The target was a DUF4015 domain-containing protein from a marine sediment metagenome, possibly a single domain of a longer chain. Its site combined helices and loops, and the binder was an antibody Fv. All structures and binding effects described here were predicted by computation, and none was measured in an experiment.

Target sequence: MNSPDWYSPDSIDYSSSQIIWLMPHLQDIKTGFWPPRHSEVGYSGSSKGRVINKEAKFTKPCIVAAELEVKIEKQGLDGILLEYIYSNPQNYYENVQHVANALRVPTDEIFQRMRKTLERMTQ

Starting design: VH: EVQLVESGGGLVQPGGSLRLSCAASGFTLSDYAMHWVRQAPGKGLEWVAYIRLGGSGTSYADSVKGRFTISADTSKNTAYLQMNSLRAEDTAVYYCARQDDLLMLPFDYWGQGTLVTVSS VL: DIQMTQSPSSLSASVGDRVTITCRASQSNIYTLAWYQQKPGKAPKLLIYSASTLQSGVPSRFSGSRSGTDFTLTISSLQPEDFATYYCQQLNFSSPRWTFGQGTKVEIK

Modelled complex:
């Protein structure tokens, strides 16, 4: 079995995969809580520096959340739709269908909008 | 236009090794998940492995875990399947396929396939 | 794990016939389904995604539907180029994520 995706706070560069991975966790990250890794916890001892105090550990997640929220806001409605659709992976297809119904468009149009939105957010 | 071209198939003895390549054009490899799917002669499709760069990494079917390794080289826009400890039951046409996994879509583009024959 | 059972495993039909192929999921979990067509010596071709949405360039005689765990591919009026093997494929977040049905061969009667 593959492990689920996991990114350290220091590794975030807002690729499309990272943006999607962050969405279900955004509310927790806003409070300074970073999702734990299955086999290892938190920040690594790599050459990118070490968190040596408790306050620094919570500050980086909050910065990531704030930066992501700015990216979402810049997309207007499409940012709101993206956040909703990816809020819970278990509900993904239901959320896509719900948005398609609310906007009175085919689901294919929702997919194309999300792809374009993700592309814009990575720039 | 989107194209996938497999290469590297051939005849190999049991226990041998082979490396397959999947050269992609018309899209950036790191934006998609790339899959290997095989089909034994006269049989159905069997998913083998996938790679997602910048994300979850890799996944393998139980039948190939520990023997096969999927990788990619973004500078060449190419995915690879390293096959070790090959067995007769690995004989198949191997396809590479692209998936827009971020949108949970299926495999929209496939290569032509490359035949791997594992025989004494 | 989610298993996909296609039925029938093969069928014979004439040009102009209405053909129905069923794919059943072993569980009712949230998932999506794709349909592929494969002709001998060729790679599979995506026909339908999200259970019922036609891929671009696919003739409108192909349609897909879902009822619970049952997924159906229908060819409303079979054409000579439609004699092929058809596969369903499920996608979900849990492993295995990409399970194919065993295939349905559509042959000339």
């Amino acid at each position: 079995m593959n492990s689920p995706d996991w990114y350290s706070p220091d590794s975030i560069d807002y690729s499309s995969s990272q943006i999607i991975w962050l969405m279900p966790h955004l509310q927790d990250i806003k409070t300074g809580f970073w999702p734990p890794r299955h086999s290892e916890v938190g920040y690594s001892g790599s050459s990118k520096g070490r968190v040596i105090n408790k306050e620094a550990k919570f500050t980086k997640p909050c910065i990531v959340a704030a930066e992501l929220e700015v990216k979402i806001e810049k997309q207007g409605l499409d940012g709101i739709l993206l956040e909703y659709i990816y809020s819970n992976p278990q509900n993904y297809y239901e959320n896509v269908q719900h948005v398609a119904n609310a906007l009175r468009v085919p689901t294919d149009e929702i997919f194309q909008r999300m792809r374009k939105t993700l592309e814009r957010m990575t720039q | 236009e989107v194209q996938l071209v497999e290469s590297g198939g051939g005849l190999v003895q049991p226990g041998g090794s082979l490396r397959l390549s999947c050269a992609a054009s018309g899209f950036t490899l790191s934006d998609y998940a790339m899959h290997w799917v095989r089909q034994a002669p006269g049989k159905g499709l069997e998913w083998v492995a996938y790679i997602r760069l910048g994300g979850s990494g890799t996944s393998y079917a139980d039948s190939v875990k520990g023997r096969f390794t999927i990788s990619a080289d973004t500078s060449k826009n190419t995915a690879y399947l390293q096959m070790n400890s090959l067995r007769a039951e690995d004989t198949a046409v191997y396809y590479c396929a692209r998936q827009d996994d971020l949108l949970m879509l299926p495999f929209d583009y496939w290569g032509q396939g490359t035949l791997v024959t594992v025989s004494s | 794990d989610i298993q996909m059972t296609q039925s029938p495993s093969s069928l014979s039909a004439s040009v102009g016939d209405r053909v129905t192929i069923t794919c059943r999921a072993s569980q009712s979990n949230i998932y999506t389904l794709a349909w592929y067509q494969q002709k001998p010596g060729k790679a599979p071709k995506l026909l339908i995604y999200s259970a019922s949405t036609l891929q671009s360039g696919v003739p409108s005689r192909f349609s897909g539907s879902r009822s619970g765990t049952d997924f159906t591919l229908t060819i409303s009026s079979l054409q000579p180029e439609d004699f092929a093997t058809y596969y369903c494929q499920q996608l979900n977040f849990s492993s295995p994520r990409w399970t194919f049905g065993q295939g349905t061969k559509v042959e000339i009667k």

Residues are numbered sequentially along each chain, not by an antibody numbering scheme. At the start, VH Leu102, Leu103, Met104 and Leu105 in CDR-H3 lay across a largely hydrophobic surface that included target Ile20, Tyr92, Tyr93 and Phe111. Beside them, VH Asp100 formed a salt bridge with target Arg115. Each round edited the best design so far, called the parent.

Round 1 combined VH T58F+M104I and scored about level with the parent, so neither edit was kept. VH position 58, in CDR-H2, made no lasting target contact as threonine or phenylalanine. VH Ile104 did what the methionine had done, resting against target Tyr92 and Tyr93 with a backbone hydrogen bond to the latter. A branched hydrophobic side chain could apparently stand in for a flexible one.

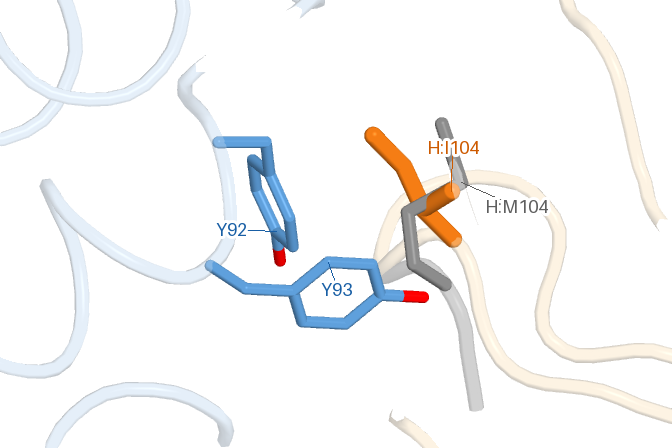
VH M104I is shown with the old side chain in gray, the new one in orange, and target Tyr92 and Tyr93 in blue. Throughout, dashed lines are the polar contacts of just the one model drawn; the text follows the consensus of the predictions, so the two can differ.

In round 2, VH M104L left predicted binding essentially unchanged, and the starting design remained the parent. Leucine kept the packing against target Tyr92 and the backbone hydrogen bond to target Tyr93, but no longer packed against Tyr93. That part of the methionine's contact therefore seemed to contribute little.

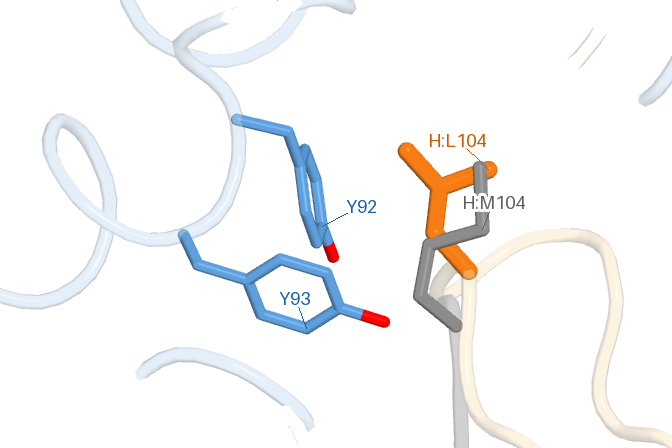
VH M104L is shown beside target Tyr92 and Tyr93.

Round 3 introduced VL S50F, which was predicted to improve binding and was carried forward. This CDR-L2 serine had only grazed target Phe111, whereas phenylalanine lay against target Tyr92, Tyr93 and Phe111. The pose shifted, and VL Thr53 gained a hydrogen bond to target Tyr93 while VH Met104 lost its bond and packing there. Adding a ring to the target's aromatic cluster probably buried enough nonpolar surface to outweigh those losses.

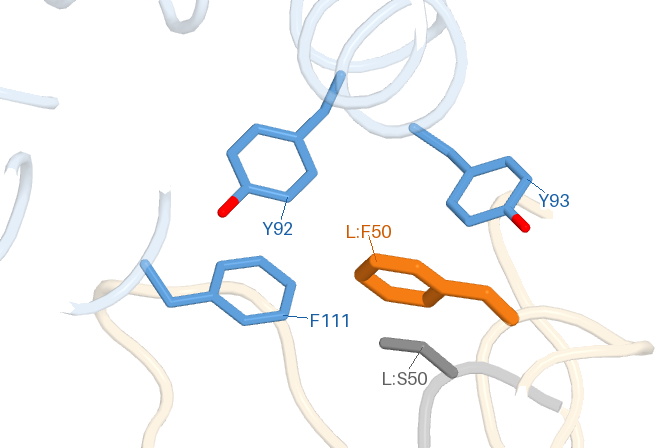
VL S50F appears with target Tyr92, Tyr93 and Phe111.

With VH M104Y, round 4 scored above the parent and supplied the next one. Methionine had by then been lying against target Tyr86 and Tyr92, and tyrosine instead touched target Met1, Pro89 and Tyr92. Nearby, VH Leu102 gained contact with target Leu118. Since the aliphatic replacements had made little difference in the earlier parent, a broad, rigid ring may have been the useful feature, as such rings pack well against both proline and other aromatics.

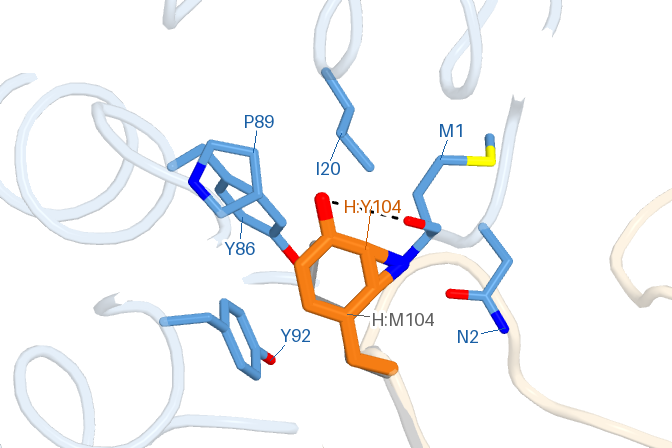
VH M104Y is drawn among target Met1, Asn2, Ile20, Tyr86, Pro89 and Tyr92.

Round 5 tried VH L102F, which scored far below the parent and was discarded. Leucine had nestled against target Ser16, Ser17, Ile20 and Leu118, with its backbone hydrogen-bonded to target Tyr86. The variant could not be placed reliably on the target, so its contacts were unknown. Phenylalanine is also hydrophobic, which suggested that the trouble lay in its larger size or flatter shape.

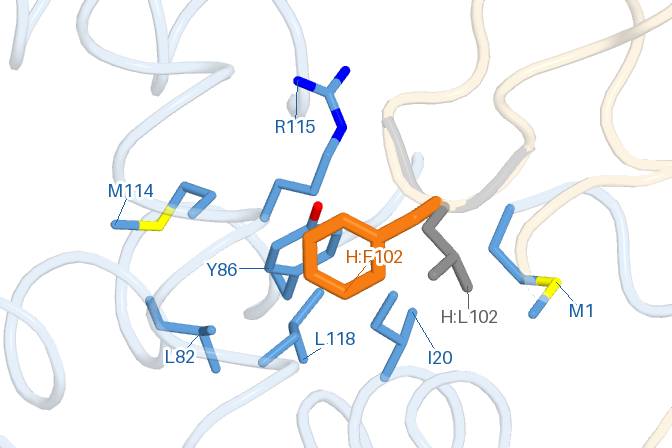
The VH L102F variant is laid onto the parent's pose, with target Met1, Ile20, Leu82, Tyr86, Met114, Arg115 and Leu118.

The edit in round 6, VL F50L, was predicted to impair binding severely and was dropped. Leucine still reached target Tyr93 and Phe111 but missed Tyr92. Elsewhere, VL Thr53 lost its hydrogen bond to target Tyr93, VL Phe93 left target Gln90, and VH Leu102 left target Leu118. Hydrophobicity alone seemed insufficient here, and the flat ring may also have held neighboring contacts in register.

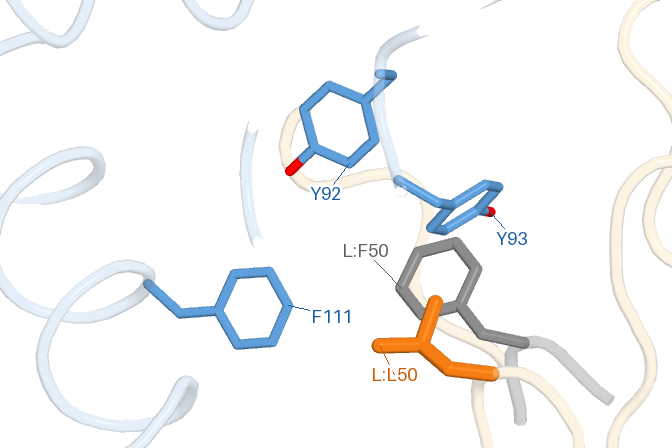
VL F50L is shown with target Tyr92, Tyr93 and Phe111.

Round 7 made VH Q99D and scored far below the parent, which stayed in place. The glutamine, in CDR-H3, had only brushed target Asn2, and aspartate made no persistent target contact. The pose shifted and VL Tyr31 came against target Tyr93. These contacts did not explain so large a drop, although a new charge near the base of CDR-H3 might have disturbed the loop.

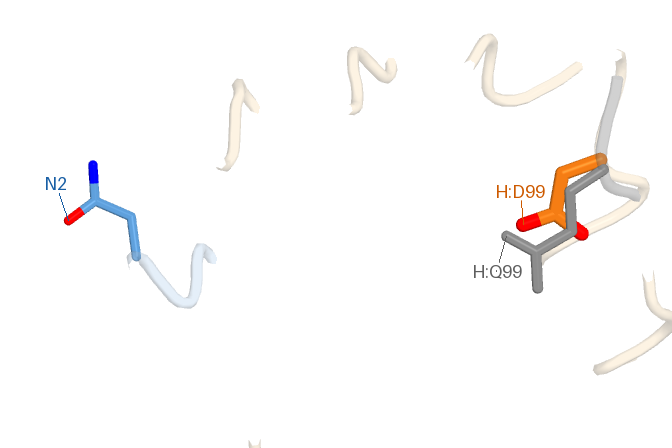
VH Q99D is shown near target Asn2.

Round 8 paired VH S56T+L103T, a combination predicted to impair binding greatly, and neither edit was retained. VH Ser56 had made no regular contact, and threonine only skimmed target Pro4 and Tyr7. VH Thr103 kept the leucine's backbone hydrogen bond to target Tyr92 and its packing against target Phe111, but no longer reached target Arg115. New contacts of VH Tyr50 with target Pro4 and VL Tyr31 with target Gln90 did not compensate. A shorter, more polar residue in the hydrophobic center was a plausible cause, but neither edit was tested alone.

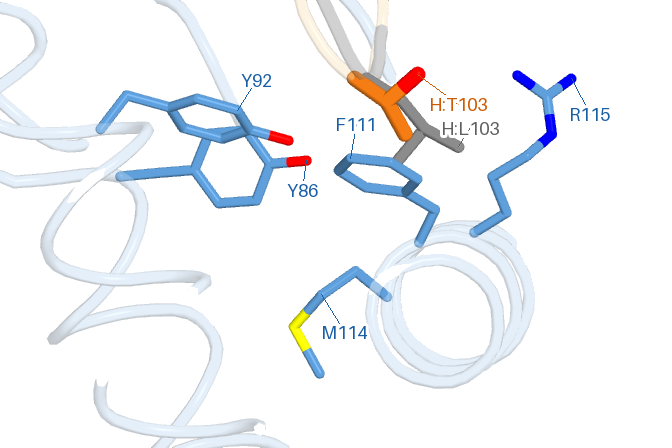
VH L103T appears with target Tyr86, Tyr92, Phe111, Met114 and Arg115.

Round 9 paired VH S56Q+G57D, a combination predicted to improve binding, and both edits passed into the parent. Neither original residue had held a target contact, and nor did VH Gln56, but VH Asp57 lay against target Pro4 and hydrogen-bonded to target Tyr7. As the pose shifted, VH Tyr50 also met target Pro4, and VL Tyr31 replaced VL Phe93 against target Pro89 and Gln90. A carboxylate is a good partner for a tyrosine hydroxyl, so the new bond may have helped, though the gain could be assigned only to the pair.

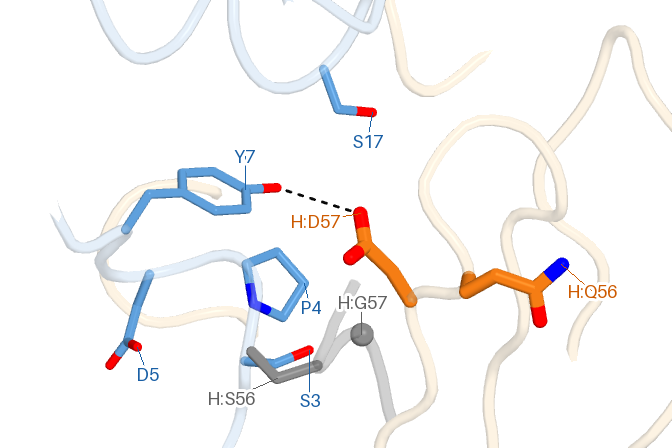
VH S56Q+G57D is drawn with target Ser3, Pro4, Asp5, Tyr7 and Ser17.

VL L91M, in round 10, made no appreciable difference to predicted binding and was not adopted. Neither leucine nor methionine at this CDR-L3 position engaged the target consistently. VL Phe93 regained target Pro89 while VL Tyr31 let go of target Pro89 and Gln90, in what looked like an even trade.

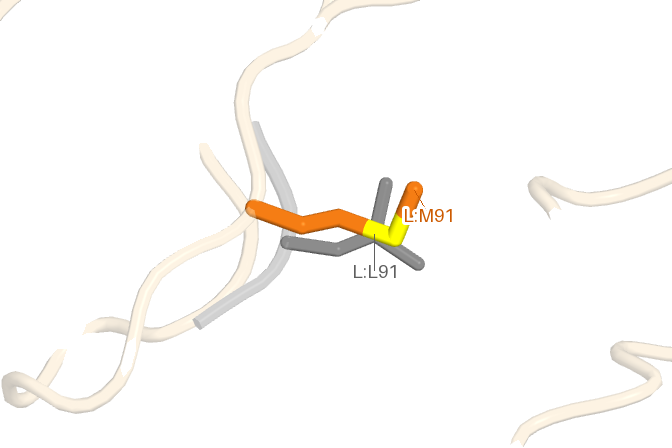
VL L91M is shown with no target residue close enough to draw.

Round 11 tested VL T32Y, which scored above the parent and was kept. Neither the threonine nor the tyrosine held a steady target contact in this setting, so direct contact did not explain the gain. Elsewhere, VH Thr58 formed a backbone-to-backbone hydrogen bond with target Asn2, VL Asn29 hydrogen-bonded to target Gln90, and VL Phe93 met target Pro89, while VL Tyr31 left target Gln90. The larger side chain may have acted indirectly by adjusting how the binder's loops sat.

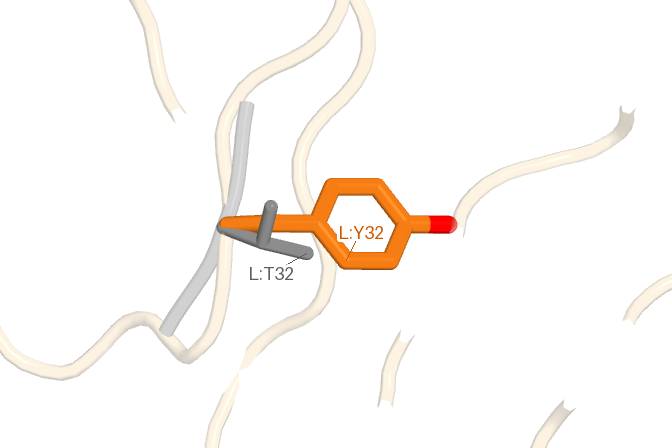
VL T32Y appears without target residues, as none lay near enough to draw.

In round 12, VH L102D was predicted to impair binding sharply and was rejected. The parent's leucine packed against target Ser16, Ser17 and Ile20 and made its backbone bond to target Tyr86, while the variant yielded no dependable pose. Aspartate is no bulkier than leucine, so the likely cost was taking a charge out of water and placing it against a partly nonpolar surface.

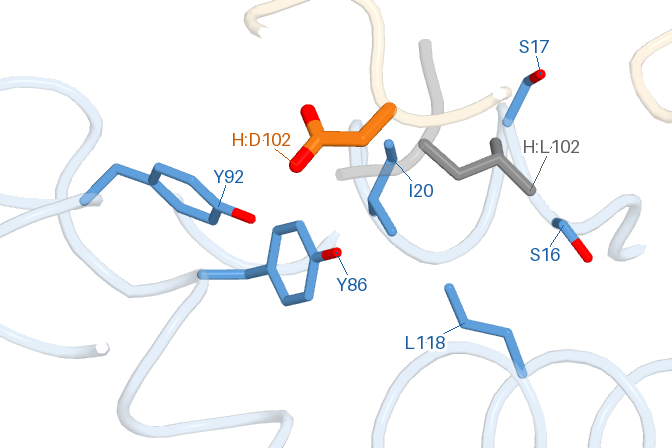
The VH L102D variant is laid onto the parent's pose, with target Ser16, Ser17, Ile20, Tyr86, Tyr92 and Leu118.

Round 13 restored a starting residue through VL F50S and scored below the parent, so phenylalanine stayed. The ring had touched target Tyr92 and Tyr93, whereas serine reached only Tyr93. Hydrogen bonds from VL Asn29 to target Gln90 and from VL Thr53 to target Tyr93 disappeared, as did the packing of VL Phe93 against target Gln90. In return, VL Tyr32 met target Tyr93 and bonded to the backbone of target Pro89, and the VH Tyr104 backbone bonded to target Tyr93, perhaps cushioning the loss. Like leucine before it, serine missed target Tyr92, again pointing to the value of the ring.

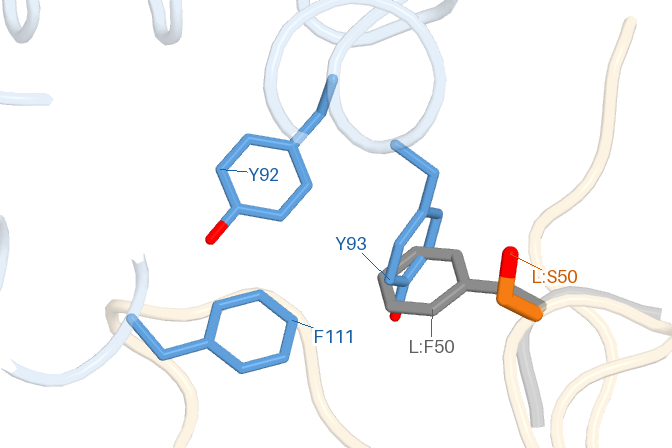
VL F50S is shown with target Tyr92, Tyr93 and Phe111.

Round 14 reversed a charge with VH D100R, scored far below the parent and was set aside. Aspartate had formed the salt bridge with target Arg115, and no trustworthy pose emerged with arginine in its place. The edit presumably turned an attraction into a repulsion, while also demanding room for a much longer side chain.

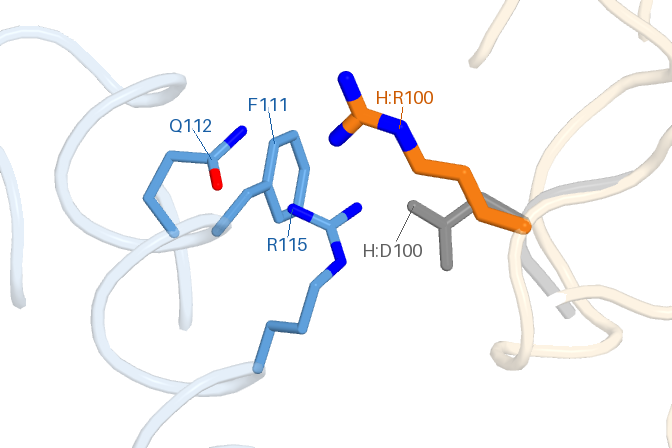
The VH D100R variant is laid onto the parent's pose, with target Phe111, Gln112 and Arg115.

VH Y50L, the edit of round 15, was predicted to impair binding and was not kept. This CDR-H2 tyrosine had rested against target Pro4, but leucine found no stable contact. The backbone hydrogen bonds from VH Gly55 and Thr58 to target Asn2 were lost too, and at target Gln90 the bond from VL Asn29 gave way to packing by VL Tyr31. The contact between ring and proline may have steadied the target's N-terminal loop for backbone pairing.

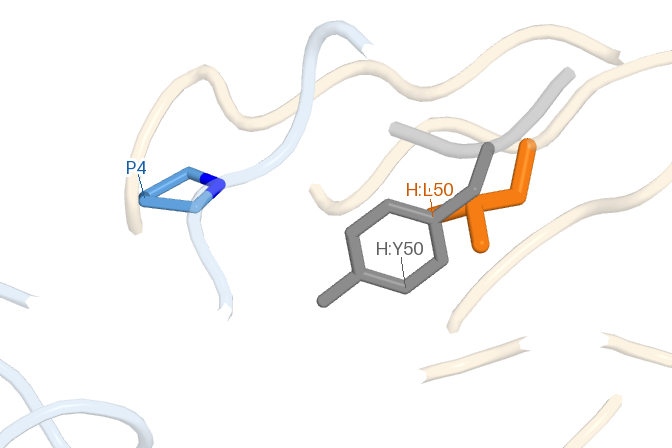
VH Y50L is shown beside target Pro4.

Round 16 made VH G55S and scored on a par with the parent, which was retained. Serine preserved the glycine's hydrogen bond to target Asn2, consistent with a bond made by the backbone. VH Asp57 gained packing against target Pro4 and VL Arg97 bonded to that proline's backbone, while VH Leu102 lost target Ile20 and VL Asn29 lost its bond to target Gln90. The gains and losses appeared to cancel.

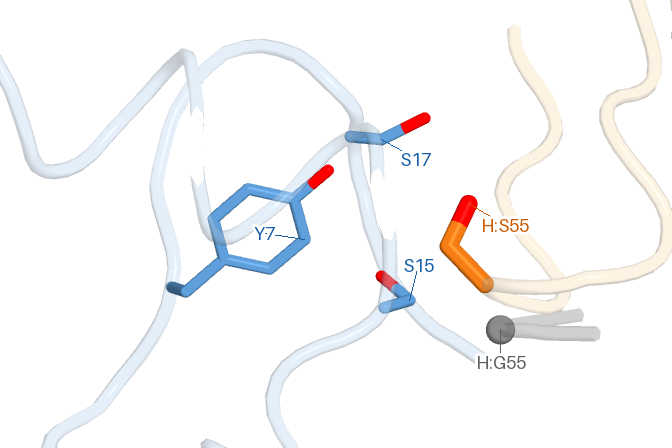
VH G55S is drawn with target Tyr7, Ser15 and Ser17.

In round 17, VH L102N scored far below the parent and was discarded. The leucine's contacts with target Ser16, Ser17, Ile20 and Tyr86 vanished, and the binder took a different pose in which the asparagine lay against the target's own Leu103. Asparagine is uncharged and near leucine in size, so polarity alone seemed enough to upset this position. Together with the phenylalanine and aspartate results, this suggested a need for both the shape and the nonpolar character of leucine.

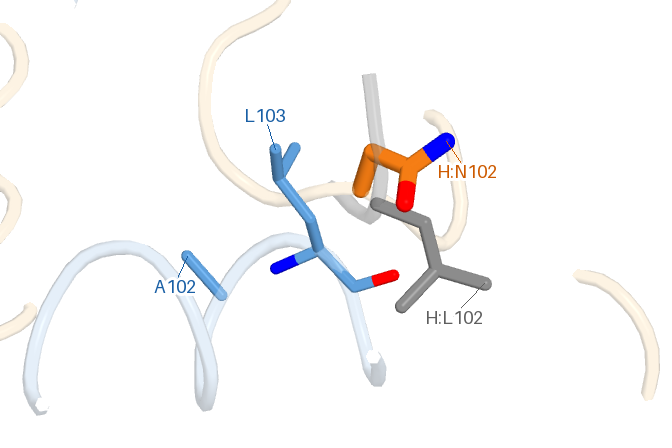
VH L102N is shown with the parent laid onto the variant's pose, beside target Ala102 and Leu103.

The best design overall was the one from round 11, carrying VH S56Q+G57D+M104Y and VL T32Y+S50F. It scored far above the starting design, and its interface was predicted with confidence.

Final design: VH: EVQLVESGGGLVQPGGSLRLSCAASGFTLSDYAMHWVRQAPGKGLEWVAYIRLGGQDTSYADSVKGRFTISADTSKNTAYLQMNSLRAEDTAVYYCARQDDLLYLPFDYWGQGTLVTVSS VL: DIQMTQSPSSLSASVGDRVTITCRASQSNIYYLAWYQQKPGKAPKLLIYFASTLQSGVPSRFSGSRSGTDFTLTISSLQPEDFATYYCQQLNFSSPRWTFGQGTKVEIK

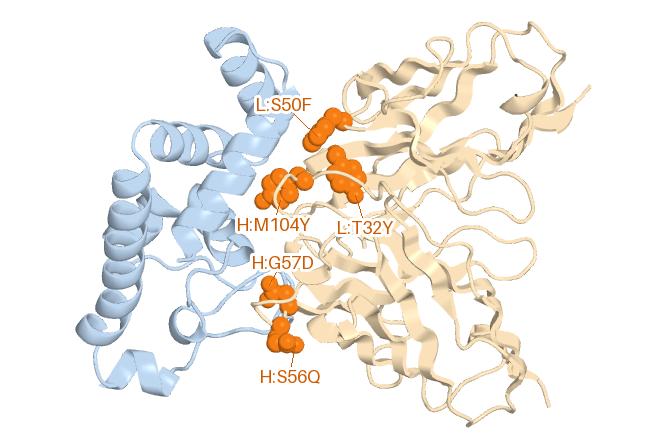
The whole final complex is shown with the target in pale blue, the binder in pale orange, and the side chains that differ from the start as orange spheres.

For this target, the predictions favored a hydrophobic CDR-H3 with an acidic residue at its edge. That meant leucine at VH 102 against target Ser16, Ser17 and Ile20, and aspartate at VH 100 opposite target Arg115. VH Leu103 and Leu105 covered target Phe111, although the former was changed only in a pair and the latter never. Around target Tyr92, aromatic rings were preferred to aliphatic chains, with phenylalanine at VL 50 and tyrosine at VH 104.

At the target's N-terminal loop, the predictions favored VH Tyr50 against target Pro4, along with the VH Gln56 and Asp57 pair, whose aspartate bonded to target Tyr7. Backbone bonds from CDR-H2 to target Asn2 and an untested salt bridge from VL Arg97 to target Asp5 also held this region. VL Tyr32 and VH Gln99 were preferred despite having little or no direct contact. The changes to avoid, by these predictions, were a bulkier, polar or charged residue at VH 102, a positive charge at VH 100, aspartate at VH 99, the VH S56T+L103T pair, and removal of the ring at position 50 of either VH or VL.